Substitutions in a minibinder against lipoprotein LpqN

Target, lipoprotein LpqN: MPELSYPSDTFPGPPSVTLDAPDTWGPVRVGGTLLACRKIESDDSFAPNVVVRGFQRTSDFTMRSAVAELKDFVDRQPEGSLDDPFEIELGEVPFVGVNVSWNDPEIGTIVQIHLFAGSRRGRVVDLVQATGSVGGAGAEAGYAEVQQILQTVRVST

Starting binder: SLASAFYYYIGSGEEGERKFLRLFEEARKKYPEIPEEYIDDPYELFEWLGRNASKEDQLRFRRIMLS

Modelled complex:
């Protein structure tokens, strides 16, 4: 009698995600996310952070759909800006990346890097979205760290 | 905006969690149609409020998070 298993090729599970965070960063538990981390010892301003979320979408979903959803969000923000998407390969997995920014009257400029990876499995697409966020006075230093962390993201199924 | 508040919440640690629970209570009082399970999905709550709450309420909810 053959073994049935989950996850398996017949019964796929959610994607596995890893990233490396520096010792100056710590994990944070956030409901609805696969994982998240933030810079420890940030002052009262916006602490740089990285969040990874996973979704299932219908089989007609594309990375253009993911970018369109992000554009809708950004267009609602004060002075929202979304740069042209770019492609990057991390651990042999293709990602679509998007840089966005907007202004917040109390926090200041918020800048994000979003990385999307999708894998098609029959009637669904598994979407992973890694988001690095910085804001306020420390944004330049935080941005470099966020970029470094995001480059370590690995997705497998 | 409430989107800014979400990413600020992630950076705020334990203080952010306390503010989020207060926000959730206030939001459900005004908008009882908000699913109860959004207590476990802050992103969905913030997204729902940004799409469905009045501008005045969105400012009030934001103040809870940024106070």
């Amino acid at each position: 009698m053959p073994e049935l298993s989950y996850p398996s090729d017949t019964f796929p599970g959610p994607p596995s995600v890893t990233l490396d965070a520096p010792d100056t960063w710590g994990p944070v538990r956030v409901g609805g996310t696969l994982l998240a981390c933030r810079k420890i010892e940030s002052d009262d301003s916006f602490a740089p952070n990285v969040v990874v979320r996973g979704f299932q979408r219908t089989s007609d979903f594309t990375m253009r759909s993911a970018v369109a959803e992000l554009k809708d969000f950004v267009d609602r923000q004060p002075e929202g800006s979304l740069d042209d998407p770019f492609e990057i390969e991390l651990g042999e997995v293709p990602f679509v990346g998007v840089n966005v920014s907007w202004n917040d009257p109390e926090i200041g400029t918020i800048v994000q890097i979003h990385l999307f990876a999708g894998s098609r499995r029959g009637r669904v697409v598994d979407l992973v979205q890694a988001t690095g966020s910085v804001g306020g006075a420390g944004a330049e230093a935080g941005y470099a760290e966020v970029q470094q962390i995001l480059q370590t993201v690995r997705v497998s199924t | 905006s409430l989107a800014s508040a979400f990413y600020y919440y992630i950076g705020s640690g334990e203080e952010g969690e306390r503010k989020f629970l207060r926000l959730f209570e206030e939001a459900r009082k005004k908008y009882p149609e908000i699913p109860e399970e959004y207590i476990d999905d802050p992103y969905e709550l913030f997204e729902w409020l940004g799409r469905n709450a009045s501008k005045e309420d969105q400012l009030r909810f934001r103040r809870i998070m940024l106070s």

All structures and binding outcomes below are computed predictions, not laboratory measurements.

1. E47→Y is predicted to push binding downward from that of the starting design, the initial incumbent. Binder E47, in helix 4, forms a salt bridge with target R76, and the mutant cannot be placed reliably on the target. Neutral tyrosine cannot supply that charge pairing, which may explain the loss. E47 is retained.

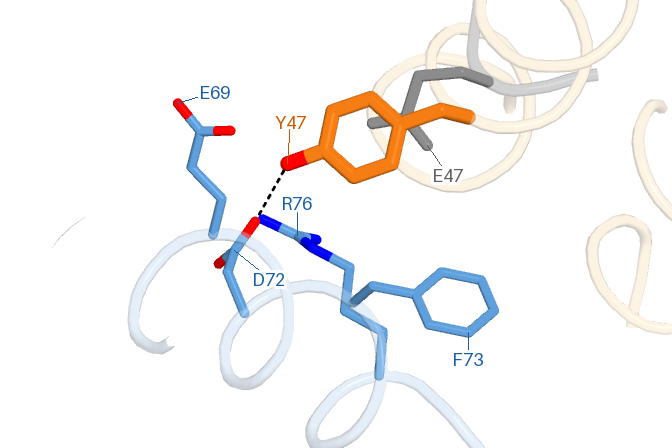
E47→Y near target D72, F73 and R76, with the old side chain gray, the new one orange and target residues blue, as in all close-ups. In every panel, a dashed line is a polar contact in that particular model; a bond that most other predictions lack is treated as absent in the text.

2. With G11→R and M65→L, predicted binding strength is far lower than for the incumbent. Binder G11, in helix 1, only grazes target R38, A47 and N49, while binder M65, in helix 5, makes no lasting contact. The mutant's placement is uncertain. Arginine could crowd the site and repel target R38, but the two effects cannot be separated, and neither substitution is kept.

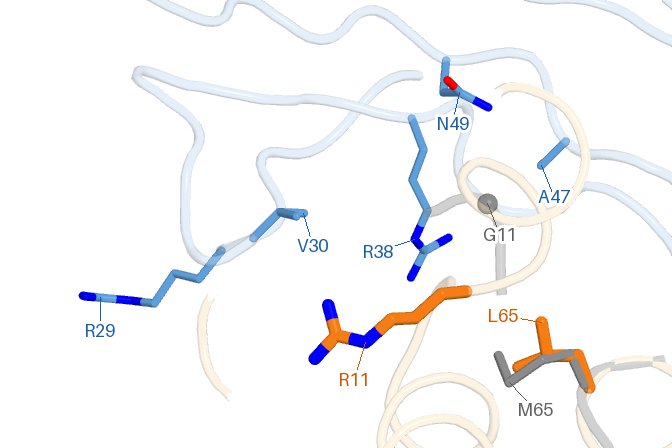
G11→R and M65→L, laid onto the earlier design's pose, with target R38, A47 and N49.

3. The binder with Y7→H and G11→E is expected to bind much less avidly than the incumbent. Binder Y7, in helix 1, lies against target F46, Q112, T131 and S133 and makes a backbone hydrogen bond to target N49. No dependable binding mode emerges for the mutant. Histidine offers less ring surface, and glutamate may be too large for position 11. Either could be responsible, and both are dropped.

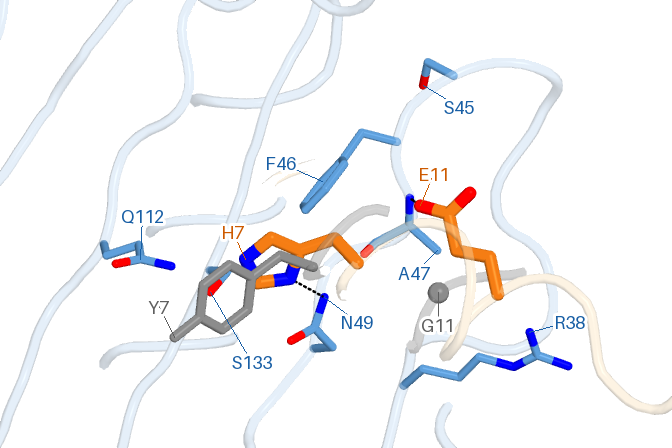
Y7→H and G11→E with target R38, F46, N49 and Q112.

4. Given S1→T and G11→L, the mutant is expected to fall far short of the incumbent in binding. Binder S1, at the N-terminus, hydrogen-bonds to target Q77, and the mutant's contacts cannot be assigned with confidence. Positive, negative and hydrophobic residues at position 11 have now all accompanied large losses. This suggests limited room, although none was tried alone. The incumbent stands.

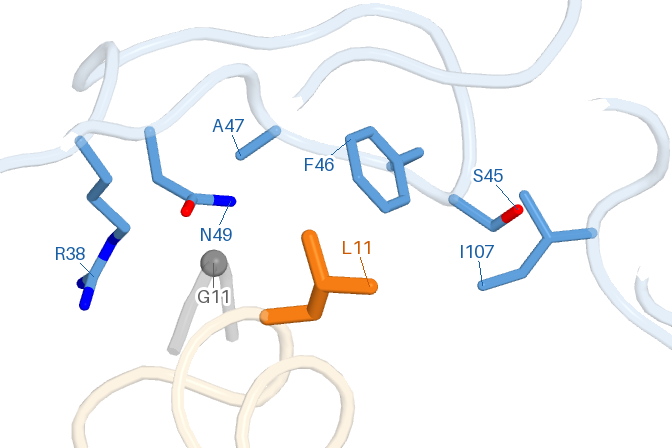
G11→L with target R38, F46, A47 and N49.

5. I10→V is predicted to bind more strongly than the incumbent. Binder I10, in helix 1, rests on target N49 and V51. Valine keeps both and adds target V30, while binder G11 gains a backbone hydrogen bond to target R38. Removing one carbon may let the helix settle against the target's strands. This mutant becomes the incumbent.

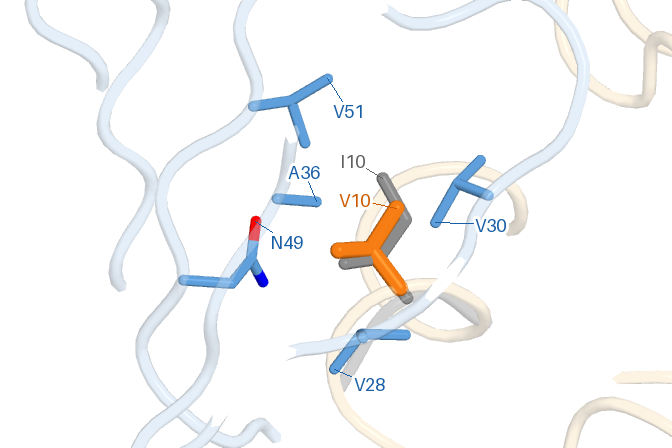
I10→V with target V30, N49 and V51.

6. On this prediction, Y8→F with L59→E makes binding stronger. Binder Y8, in helix 1, touches target S45, F46 and I107, and phenylalanine keeps the two hydrophobic partners, which plausibly suit a ring without a hydroxyl. Binder L59, in helix 5, has no consistent contact, whereas E59 sits near the like charge of target E106, hardly an obvious benefit. Neither substitution can be credited alone, and both are carried forward.

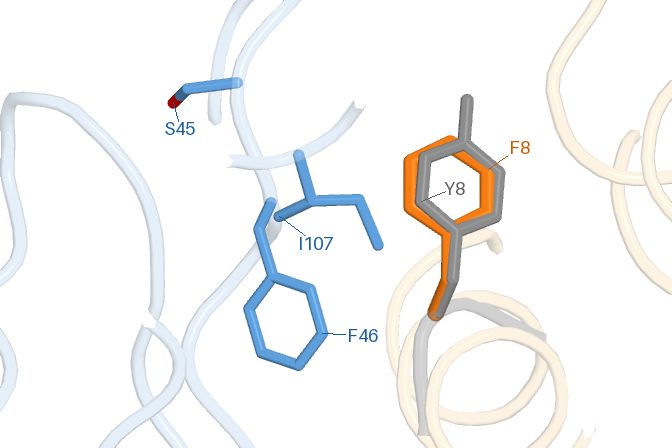
Y8→F with target S45, F46 and I107.

7. G11→S pushes predicted binding upward. Glycine's contact is the backbone hydrogen bond to target R38, whereas serine nestles against target F46 and A47, apparently small enough to fit here. The N-terminus also rearranges. Binder S1 trades target Q77 for packing and a backbone-to-backbone hydrogen bond with target R76. Binder S4 gives up hydrogen bonds to target W102 and D104 and meets target F73. S11 joins the incumbent.

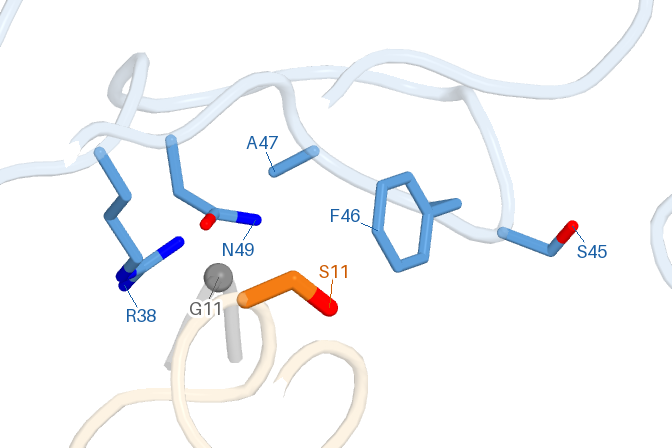
G11→S with target R38, F46 and A47.

8. Modelled binding strength for V10→A is lower than for the incumbent. Binder V10 now contacts target N49 and V51, but alanine reaches only N49. Binder F6 also loses target V51, and binder S11 loses target A47. New contacts, including binder F6 with target R53, do not appear to compensate. Alanine probably underfills the site, and V10 stays.

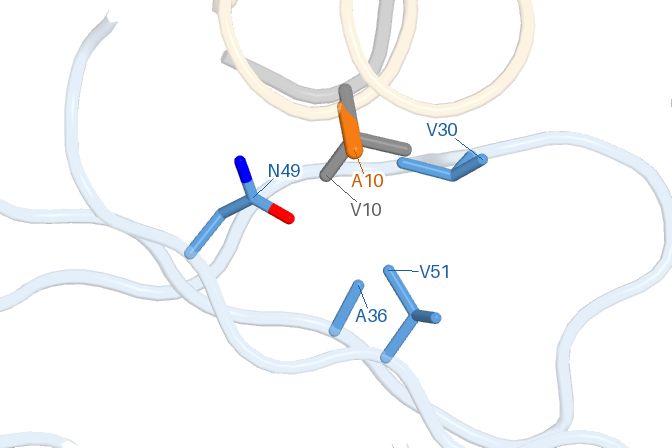
V10→A with target V30, N49 and V51.

9. The binder with R63→Y is predicted to bind far less avidly than the incumbent. Neither residue at this helix 5 position holds a stable contact, so local contacts do not explain the result. Removing a positive charge near target E106 may matter. Farther away, binder S1 leaves target R76, and binder S4 returns from target F73 to W102 and D104. R63 is kept.

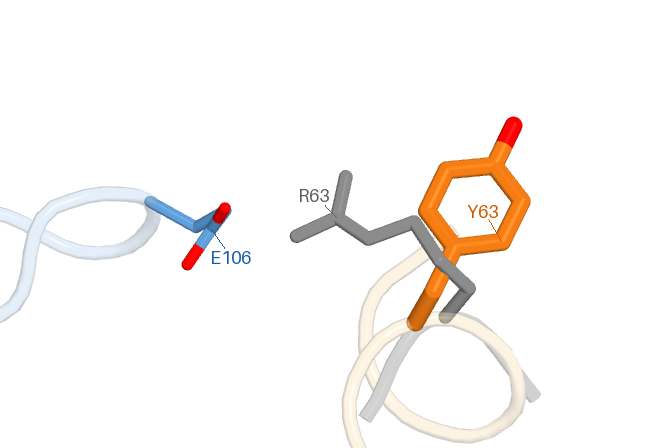
R63→Y with target E106.

10. Given D40→E, the mutant is expected to fall well below the incumbent in binding. Both residues, in binder helix 3, make the same backbone-to-backbone hydrogen bond with target G32 and carry the same charge. Binder S1 and S4 again lose target R76 and F73, respectively, but the contacts do not show why a longer side chain has this effect. D40 remains.

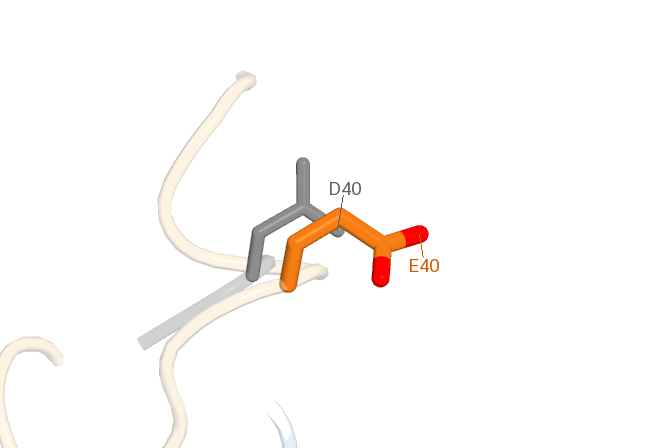
D40→E, with no target residue close enough to be drawn.

11. F8→K gives weaker predicted binding than the incumbent. Binder F8 lies against target F46 and I107. Lysine keeps F46 and both touches target S45 and hydrogen-bonds to its backbone, but loses I107. The N-terminus also reverts to its earlier contacts. A polar bond seems a poor exchange for aromatic cover of this hydrophobic patch, and F8 is retained.

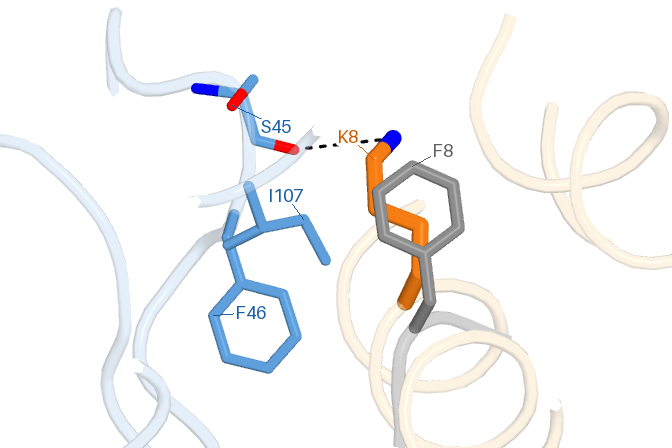
F8→K with target S45, F46 and I107.

12. On this prediction, V10→I, which restores the starting residue, makes binding much weaker. Both side chains contact target N49 and V51, but with isoleucine, binder S1 and S4 fall back to their original partners. The extra carbon may alter how helix 1 sits. Valine, which outperforms both a smaller and a larger residue in these models, stays.

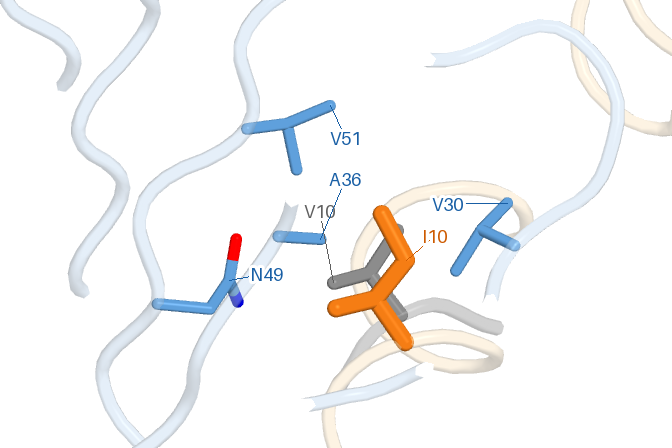
V10→I with target V30, N49 and V51.

13. P42→Y pushes predicted binding sharply downward. Binder P42, in helix 4, rests on target G31. Tyrosine keeps that contact and adds target V30 and a backbone-to-backbone hydrogen bond with G31. However, binder S1 loses target R76, and binder S4 loses its hydrogen bond to target Q77. The bulky ring may gain local contact at the expense of the overall fit. P42 is kept.

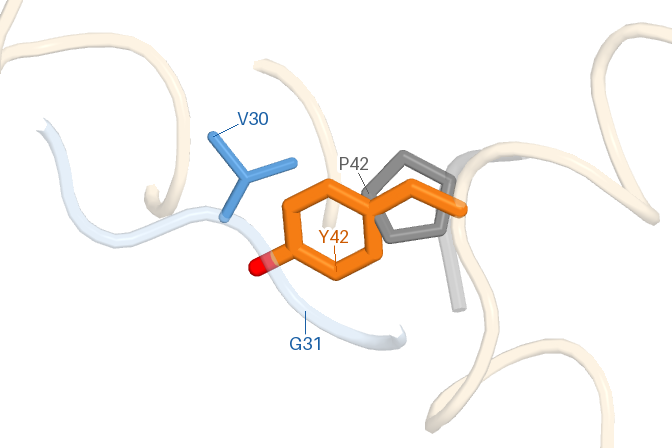
P42→Y with target V30 and G31.

14. Computed binding strength for L2→I is higher than for the incumbent. Neither residue, at the start of binder helix 1, engages the target persistently, but binder F8 gains contact with target I110. Any benefit is probably indirect, perhaps through a small adjustment of the helix. This mutant becomes the incumbent.

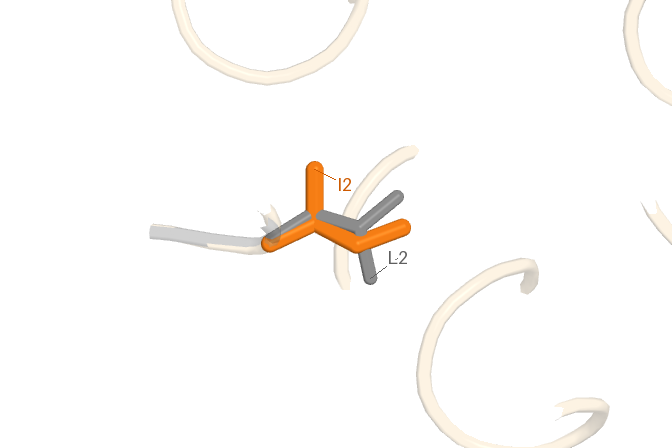
L2→I, with no target residue close enough to be drawn.

15. The binder with G13→P is expected to bind much less avidly than the incumbent. Both residues, in the loop after binder helix 1, only brush target R38. The binder nevertheless shifts on the target, and its S1 and S4 lose target R76 and F73, respectively. Proline may forbid a backbone conformation that glycine allows, and G13 is retained.

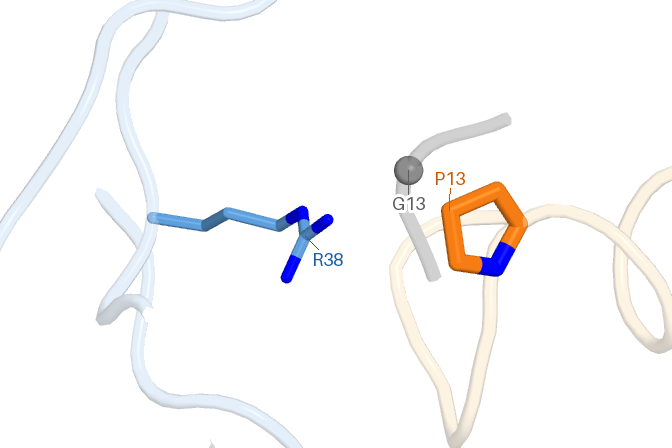
G13→P with target R38.

16. Given S4→M, the mutant is predicted to fall far short of the incumbent in binding. Binder S4, in helix 1, contacts target F73 and W102 and hydrogen-bonds to target Q77. Methionine keeps W102 and reaches target F46 and I110, but loses F73 and the hydrogen bond. Binder S1 also leaves target R76, and binder F8 leaves target D104. Despite its aromatic surroundings, this site seems to suit a small polar residue, and S4 stays.

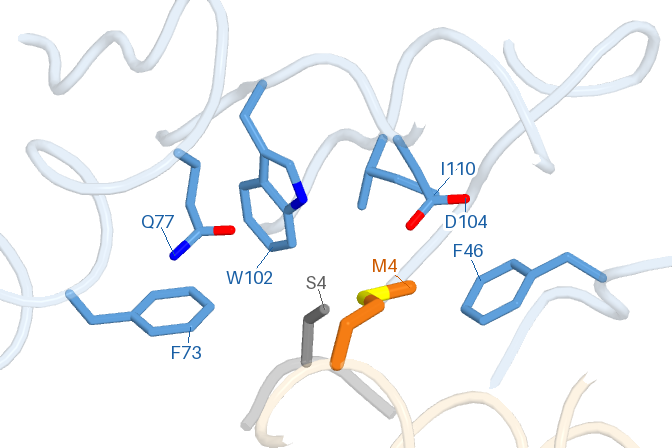
S4→M with target F46, F73, Q77, W102 and I110.

The best design overall is mutant 14, which carries L2→I, Y8→F, I10→V, G11→S and L59→E. Its interface is modelled with confidence, and it is predicted to bind far more strongly than the starting design.

Final binder: SIASAFYFYVSSGEEGERKFLRLFEEARKKYPEIPEEYIDDPYELFEWLGRNASKEDQERFRRIMLS

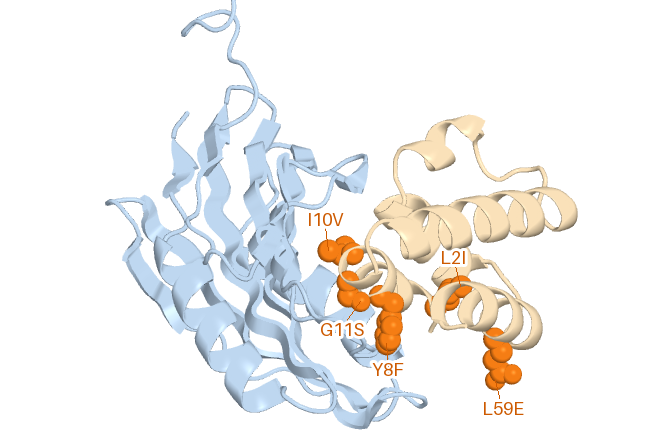
The final complex, with the target pale blue, the binder pale orange and the side chains that differ from the start as orange spheres.

The predictions favor an interface carried by binder helix 1, with closely matched side-chain sizes. Binder F8 provides an aromatic ring for target F46, I107 and I110, beside binder Y7, which covers target F46, Q112 and T131 but was never varied alone. Position 10 favors valine near target V30 and N49, and position 11 favors serine against target F46 and A47. A small polar S4 suits target F73, W102 and Q77. Binder S1 bonds to the backbone of target R76, a contact missing from most of the later, weaker mutants.

Beyond that helix, the models favor keeping binder D40 and P42 against target G32 and G31, and glycine at binder position 13. They also favor complementary charges: binder E47 pairs with target R76, and in the final model binder R62 and R63 pair with target D104 and E106. The predictions argue against removing the charge at 47 or 63, lysine at 8, alanine or isoleucine at 10, glutamate at 40, proline at 13, and bulk at 4, 42 and probably 11. New local contacts appear to be worth little when they unseat the rest of the interface.